Designing a minibinder for an Alcaligenaceae carboxypeptidase regulatory-like domain-containing protein

Target sequence, possibly a single domain of the protein: MQKTYHFDPKVIKQFMLTSAIAFGLYAGTQNMVQAQVQPQTYNQSNESIQYITGGFGNSEQNEIKAQSSNYNVHLTFADNAGAYLGNVQVVVTNQHNQSVFEASDTGPLLYIKLPDGTYNLKATYNNQTQSNTFRLQGNARVSNVIRWAPGN

Starting minibinder, 67 residues: DIYKEVKKEFKKIEKELKEKYGKELSEEELDELIYDAWIEEAKKFGIAPPPDVGDSAKDLAKFFDSL

The site centers on a target strand carrying A83 and Y84, together with target F56, N58 and Q61. The binder lays a proline-rich loop across it, flanked by contacts from its helices. All structures and binding outcomes here are predicted by computation, and none is measured. Each design is compared with the baseline, the best design so far. Residues belong to the binder unless marked as the target's.

1. Q: What does E24R/E29Q/I39T/L67A do? E29 rests on target P9, I39 grazes target F56, L67 meets target A81, and E24 has no lasting contact.

A: It is predicted to destabilize the complex greatly, leaving no reliable binding arrangement. Lost nonpolar surface at 39 and 67 may contribute.

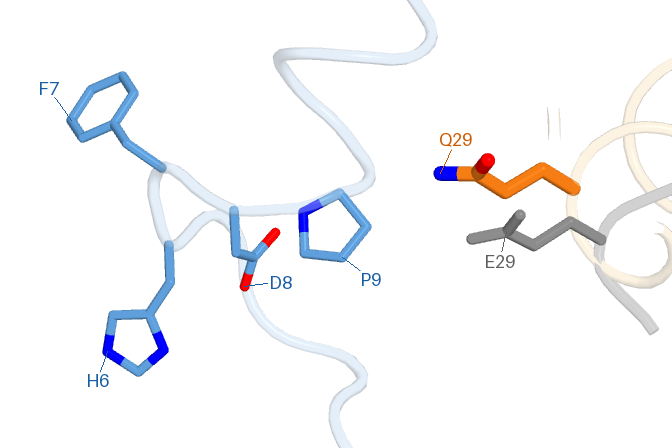
E29Q near target F7 and P9, with the old side chain gray, the new one orange and target residues blue. Dashes in these pictures mark polar contacts in a single prediction; the description keeps to bonds found in a majority of the models.

2. Q: How does I39M/P49N/P50V/V53G fare? I39 brushes target F56, P50 lies against target Y84, and the P49 and V53 backbones hydrogen-bond to target Q61 and N58, respectively.

A: It comes out far behind in the prediction, with its placement uncertain. Removing prolines and adding glycine probably loosens the loop.

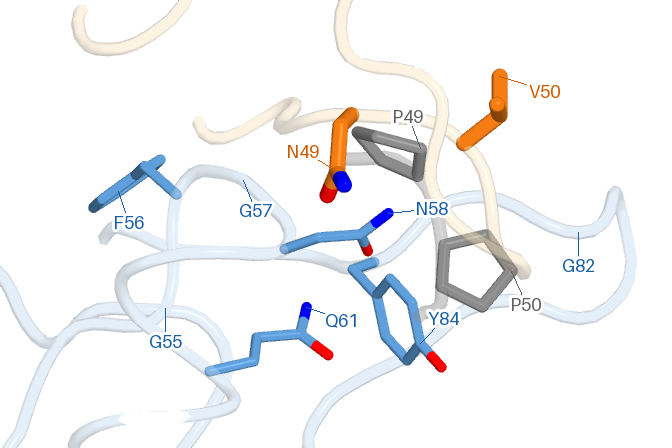
P49N/P50V beside target F56, Q61 and Y84.

3. Q: What about E29K/E32Y/L33V/K43Q? E29 touches target P9 and K43 leans on target F56, while E32 and L33 lack steady partners.

A: The prediction puts it far behind and finds no convincing fit. Removing acidic side chains changes the second helix's charge, but no single cause can be identified.

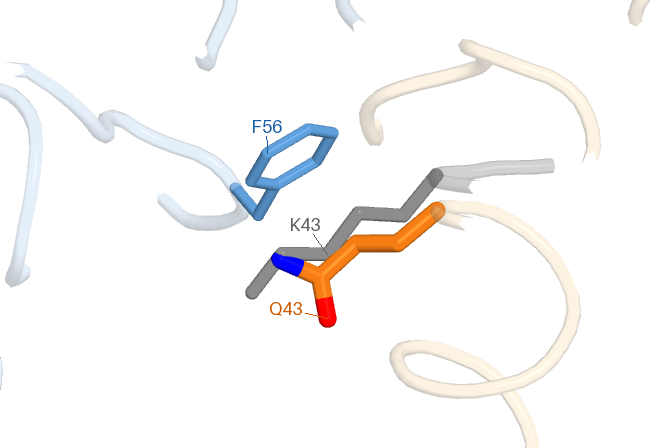
K43Q next to target F56.

4. Q: Y3 hydrogen-bonds to target D79, E29 meets target P9, I39 skims target F56, and S26 is unengaged. What follows from Y3N/S26H/E29M/I39L?

A: Strong destabilization is predicted, with no dependable docking. Asparagine may be too short to replace tyrosine's hydrogen bond.

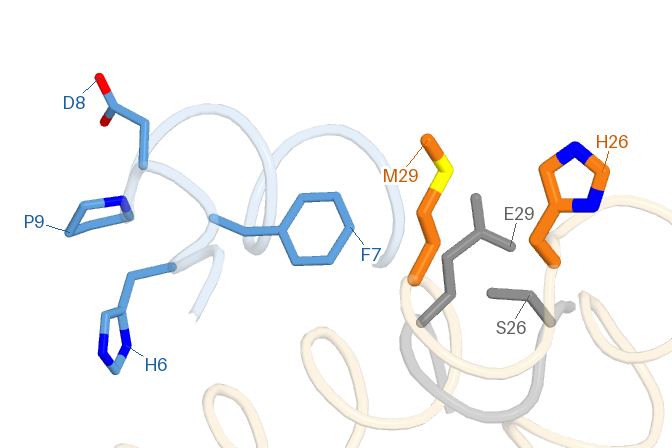
E29M/S26H near target H6, F7, D8 and P9.

5. Q: Where does S26H/E29R/I47Y/G54Y land? S26 is free of the target, E29 contacts target P9, and G54 grazes target N58. I47 lightly touches target F56, A83, Y84, L85 and Y125.

A: It lands far behind in the prediction, without a trustworthy placement. Bulky tyrosines could crowd the loop where it approaches the target.

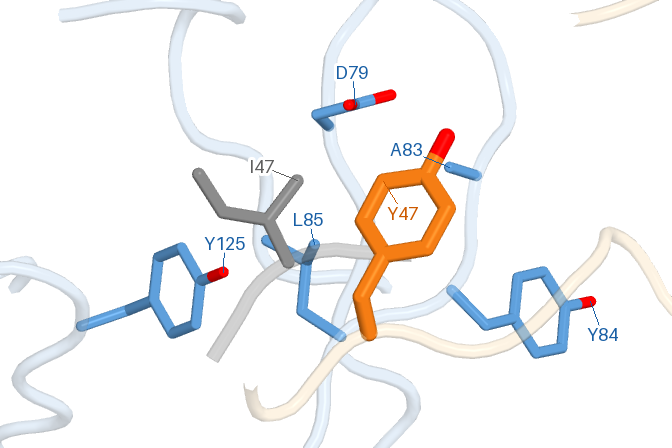
I47Y among target A83, Y84, L85 and Y125.

6. Q: What happens with D1E/E32L/P49G/P51F? The P49 backbone bonds to target Q61, and P51 sits against target Q61 and Y84. D1 and E32 make no regular contact.

A: The complex is predicted to be much less stable, and its geometry is unresolved. Flexibility at 49 or a large ring at 51 might disturb the loop.

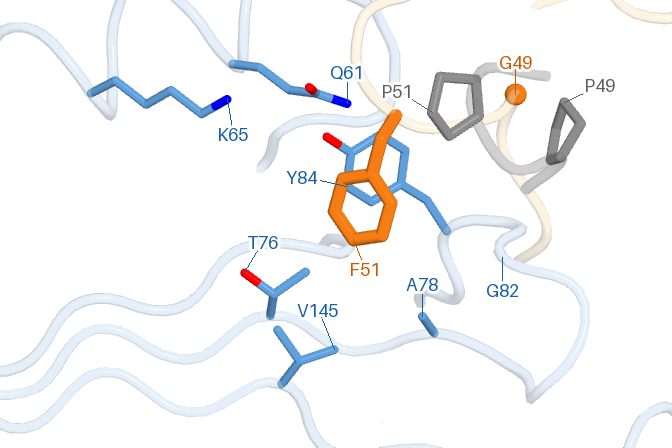
P51F/P49G near target Q61, K65 and Y84.

7. Q: G46 forms a backbone hydrogen bond with target G86, P51 meets target Q61 and Y84, F63 covers target G82 and A83, and L67 touches target A81. How does G46A/P51Q/F63L/L67A compare?

A: It falls far behind in the prediction, with no clear binding mode. Position 46 may need glycine's backbone freedom, and smaller residues at 63 and 67 may cover less of the target.

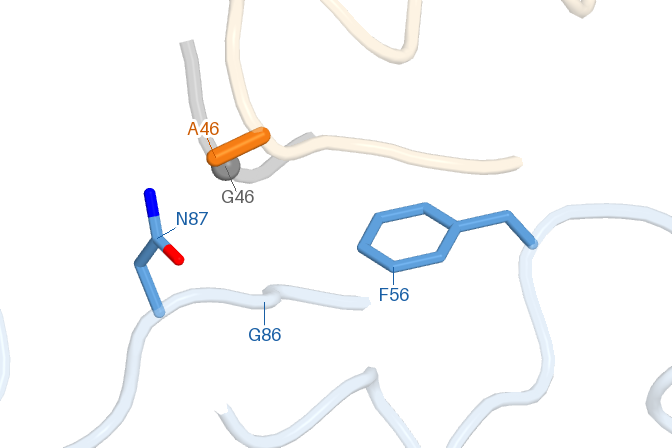
G46A beside target F56, G86 and N87.

8. Q: What comes of I2L/K43L/A48M/P50L? K43 and A48 press on target F56, while target Y84 pairs backbones with A48 and supports P50. I2 has no consistent partner.

A: These mutations are predicted to destabilize the complex severely, and no credible arrangement emerges. Methionine at 48 could push the paired backbones apart.

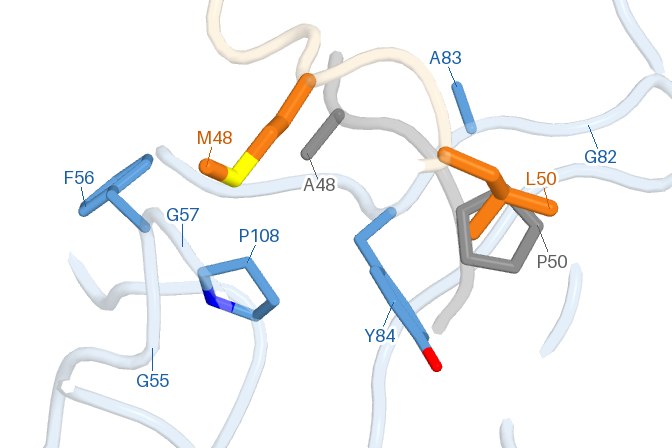
A48M/P50L near target F56, Y84 and P108.

9. Q: What does D1S/V6I/E32Q/P51A change? Of the original residues, only P51 steadily contacts the target, at Q61 and Y84.

A: It comes out ahead in the prediction and becomes the baseline, carrying all its mutations forward. The binder shifts, the A51 backbone hydrogen-bonds to target Q61, S1 brushes target N152, and Y3 settles onto target A83. Alanine frees a backbone NH without adding bulk, which may help, though its effect is not isolated.

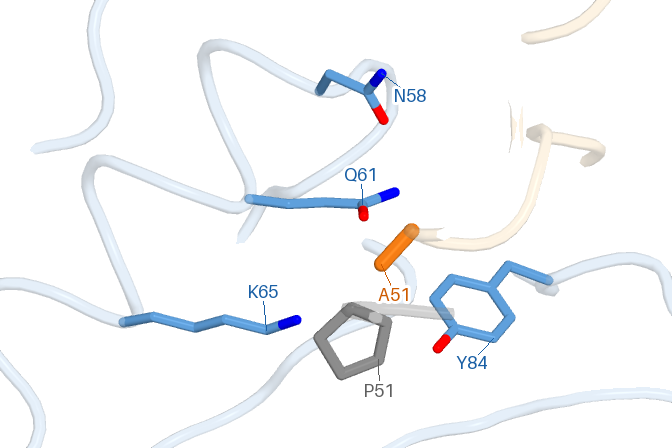
P51A beside target N58, Q61, K65 and Y84.

10. Q: How about I13V/E28S/A37L/I47E? I47 lightly contacts target F56, A83 through L85, and Y125, while the others have no lasting contact.

A: It trails the new baseline by a wide margin in the prediction and cannot be placed reliably. A charge in this largely nonpolar patch is probably costly.

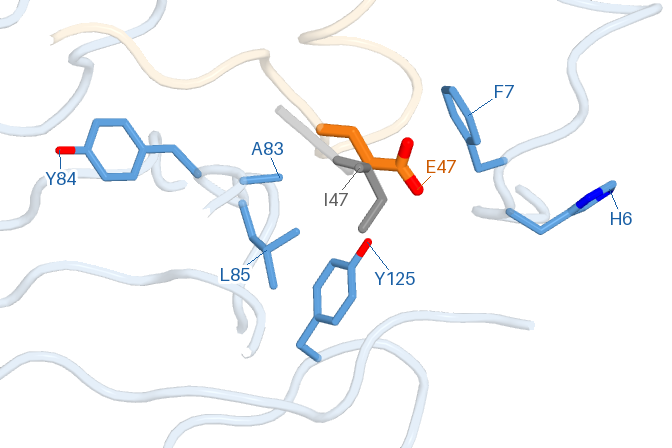
I47E among target A83, Y84, L85 and Y125.

11. Q: I39 now rests on target F56, the P49 backbone still bonds to target Q61, and Y21 and E40 are unengaged. What does Y21N/I39F/E40S/P49Y bring?

A: A large loss of stability is predicted, with the binder's position in doubt. Aromatic rings at 39 and 49 may not fit around target F56.

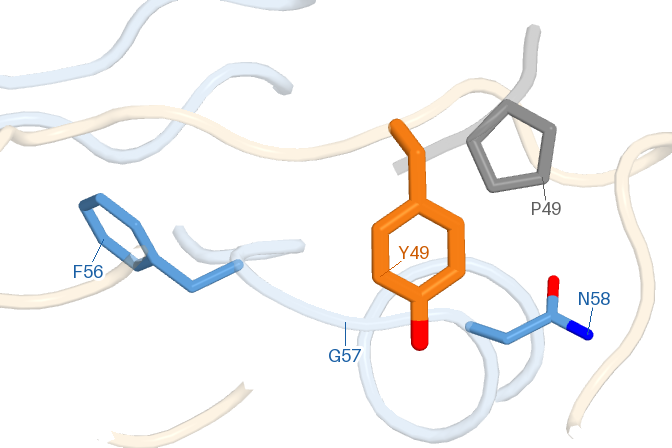
P49Y near target F56, G57 and N58.

12. Q: What results from D36N/W38Q/A42L/D52N? None of these residues steadily contacts the target in this baseline, although D36 began with a salt bridge to target K13.

A: The set is predicted to stabilize the complex and joins the baseline. As the binder moves, N36 grazes target I21 and A48 gains packing against target Y84. The N52 backbone bonds to target N58 in place of V53's, and the K43 backbone bonds to target N87. D55 redirects its bond with target N58 to that residue's backbone. The benefit plausibly comes from reseating the loop, with no single mutation clearly responsible.

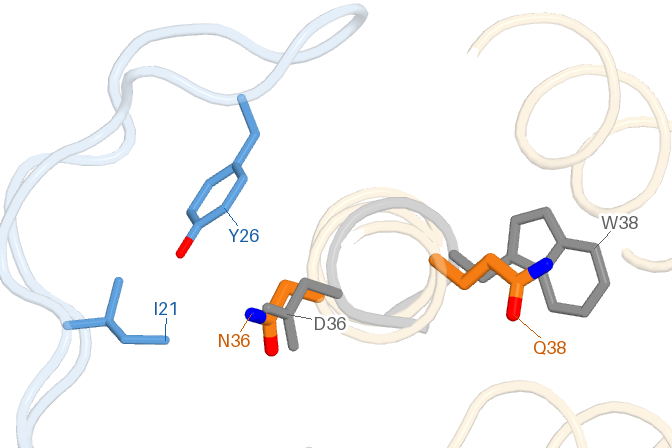
D36N/W38Q near target I21 and Y26.

13. Q: How does E29I/L33Y/F45L/I47L perform? E29 and L33 currently lack steady partners, F45 skims target N87 and Y125, and I47 brushes target F56, A83 through G86, and Y125.

A: It comes out behind in the prediction. The repositioned binder sets Y33 against target L25 and T29, and E16 against target I21. However, L45 leaves target N87, L47 leaves target Y125, and A48 stops packing against target Y84. Bonds from N52 to target N58 and from D55 to the target S59 backbone also disappear. The added packing apparently cannot repay the loop's losses.

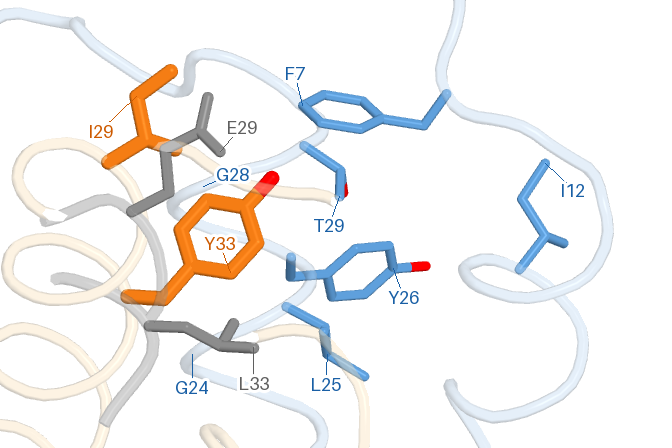
L33Y/E29I near target I12, L25 and T29.

14. Q: K43 contacts target F56 and N87, P49 bonds to target Q61, A51 grazes target N58, Q61, K65 and Y84, and E28 is unengaged. What about E28K/K43Q/P49A/A51N?

A: It is predicted to destabilize the complex. In a shifted arrangement, A49 keeps its backbone bond, N51 bonds to target Q61 and N62, and Y35 bonds to target N58. Q43 stays on target F56 but loses target N87. A48's packing against target Y84 goes too, as do the bonds from N52 and D55 to target N58, losses that seem to outweigh the gains.

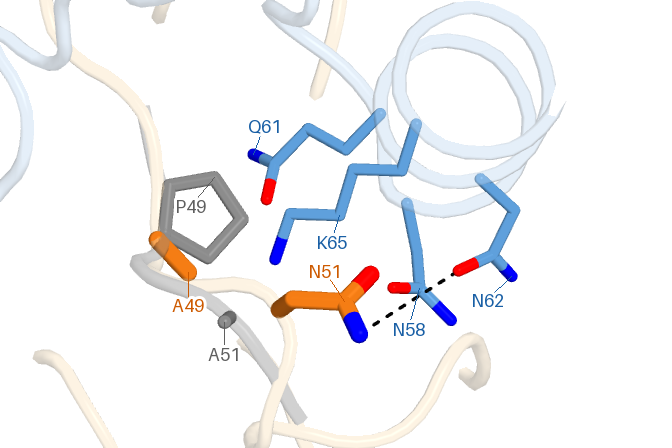
A51N/P49A near target N58, Q61 and N62, with the old binder laid onto the new pose.

15. Q: Where does Q32F/E40M/G46I/L67Y stand? G46 pairs backbones with target G86 and L67 touches target A81. Q32 and E40 have no regular partners.

A: The prediction leaves it far behind, without a convincing placement. Branched isoleucine, like alanine earlier, may distort the loop at 46.

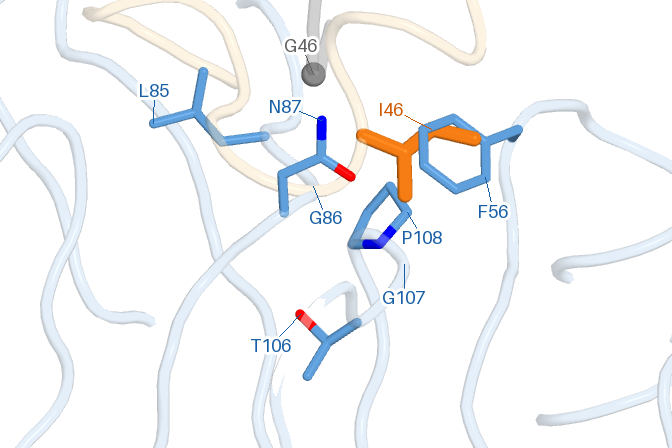
G46I near target L85, G86 and N87, with the variant laid onto the earlier design's pose.

16. Q: What is the effect of Y3R/L33K/P50Q/N52E? Y3 engages target D79 and A83, P50 lies on target Y84, the N52 backbone bonds to target N58, and L33 has no steady contact.

A: Marked destabilization is predicted. The binder shifts, Q50 bonds to target G82 and touches target Y84, and V53 regains target N58. R3 and E52 hold no lasting contacts, A48 loses its packing against target Y84, and D55 loses its bonds to the target backbone at N58 and S59. Losing the tyrosine anchor and unsettling the loop are both plausible causes.

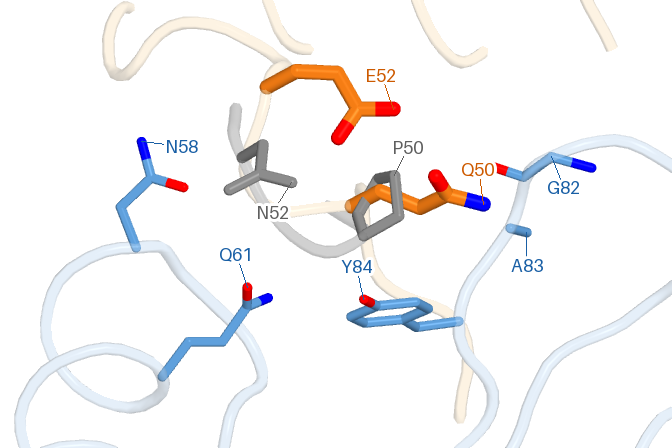
P50Q/N52E beside target N58, G82 and Y84.

The overall best is design 12, which combines D1S/V6I/E32Q/P51A with D36N/W38Q/A42L/D52N. It comes out far ahead of the start in the prediction, with a confidently modelled interface.

Final sequence: SIYKEIKKEFKKIEKELKEKYGKELSEEELDQLIYNAQIEELKKFGIAPPANVGDSAKDLAKFFDSL

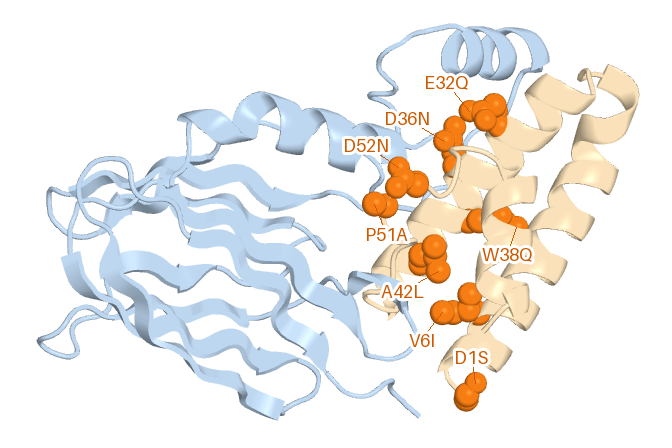
The final complex, with the target pale blue, the binder pale orange and side chains that differ from the start as orange spheres.

The predictions favor a binder whose loop lies closely along the target, held largely through its backbone. G46 pairs with target G86, A48 with target Y84, P49 with target Q61, and N52 with target N58, while the D55 side chain bonds to target N58 and S59. Small residues at 46, 48 and 51 and prolines at 49 and 50 appear to suit this shape.

Around the loop, the predictions favor aliphatic surface from I39 and K43 against target F56, isoleucine at 47, and tyrosine at 3 to reach target D79 and A83. Nonpolar F63, L67 and I2 cover target A83, A81 and G151, respectively. They disfavor bulk at 46 or 48, an aromatic or acidic residue at 47, and new contacts gained at the loop's expense. Because the mutations come in groups, each of these preferences remains an inference.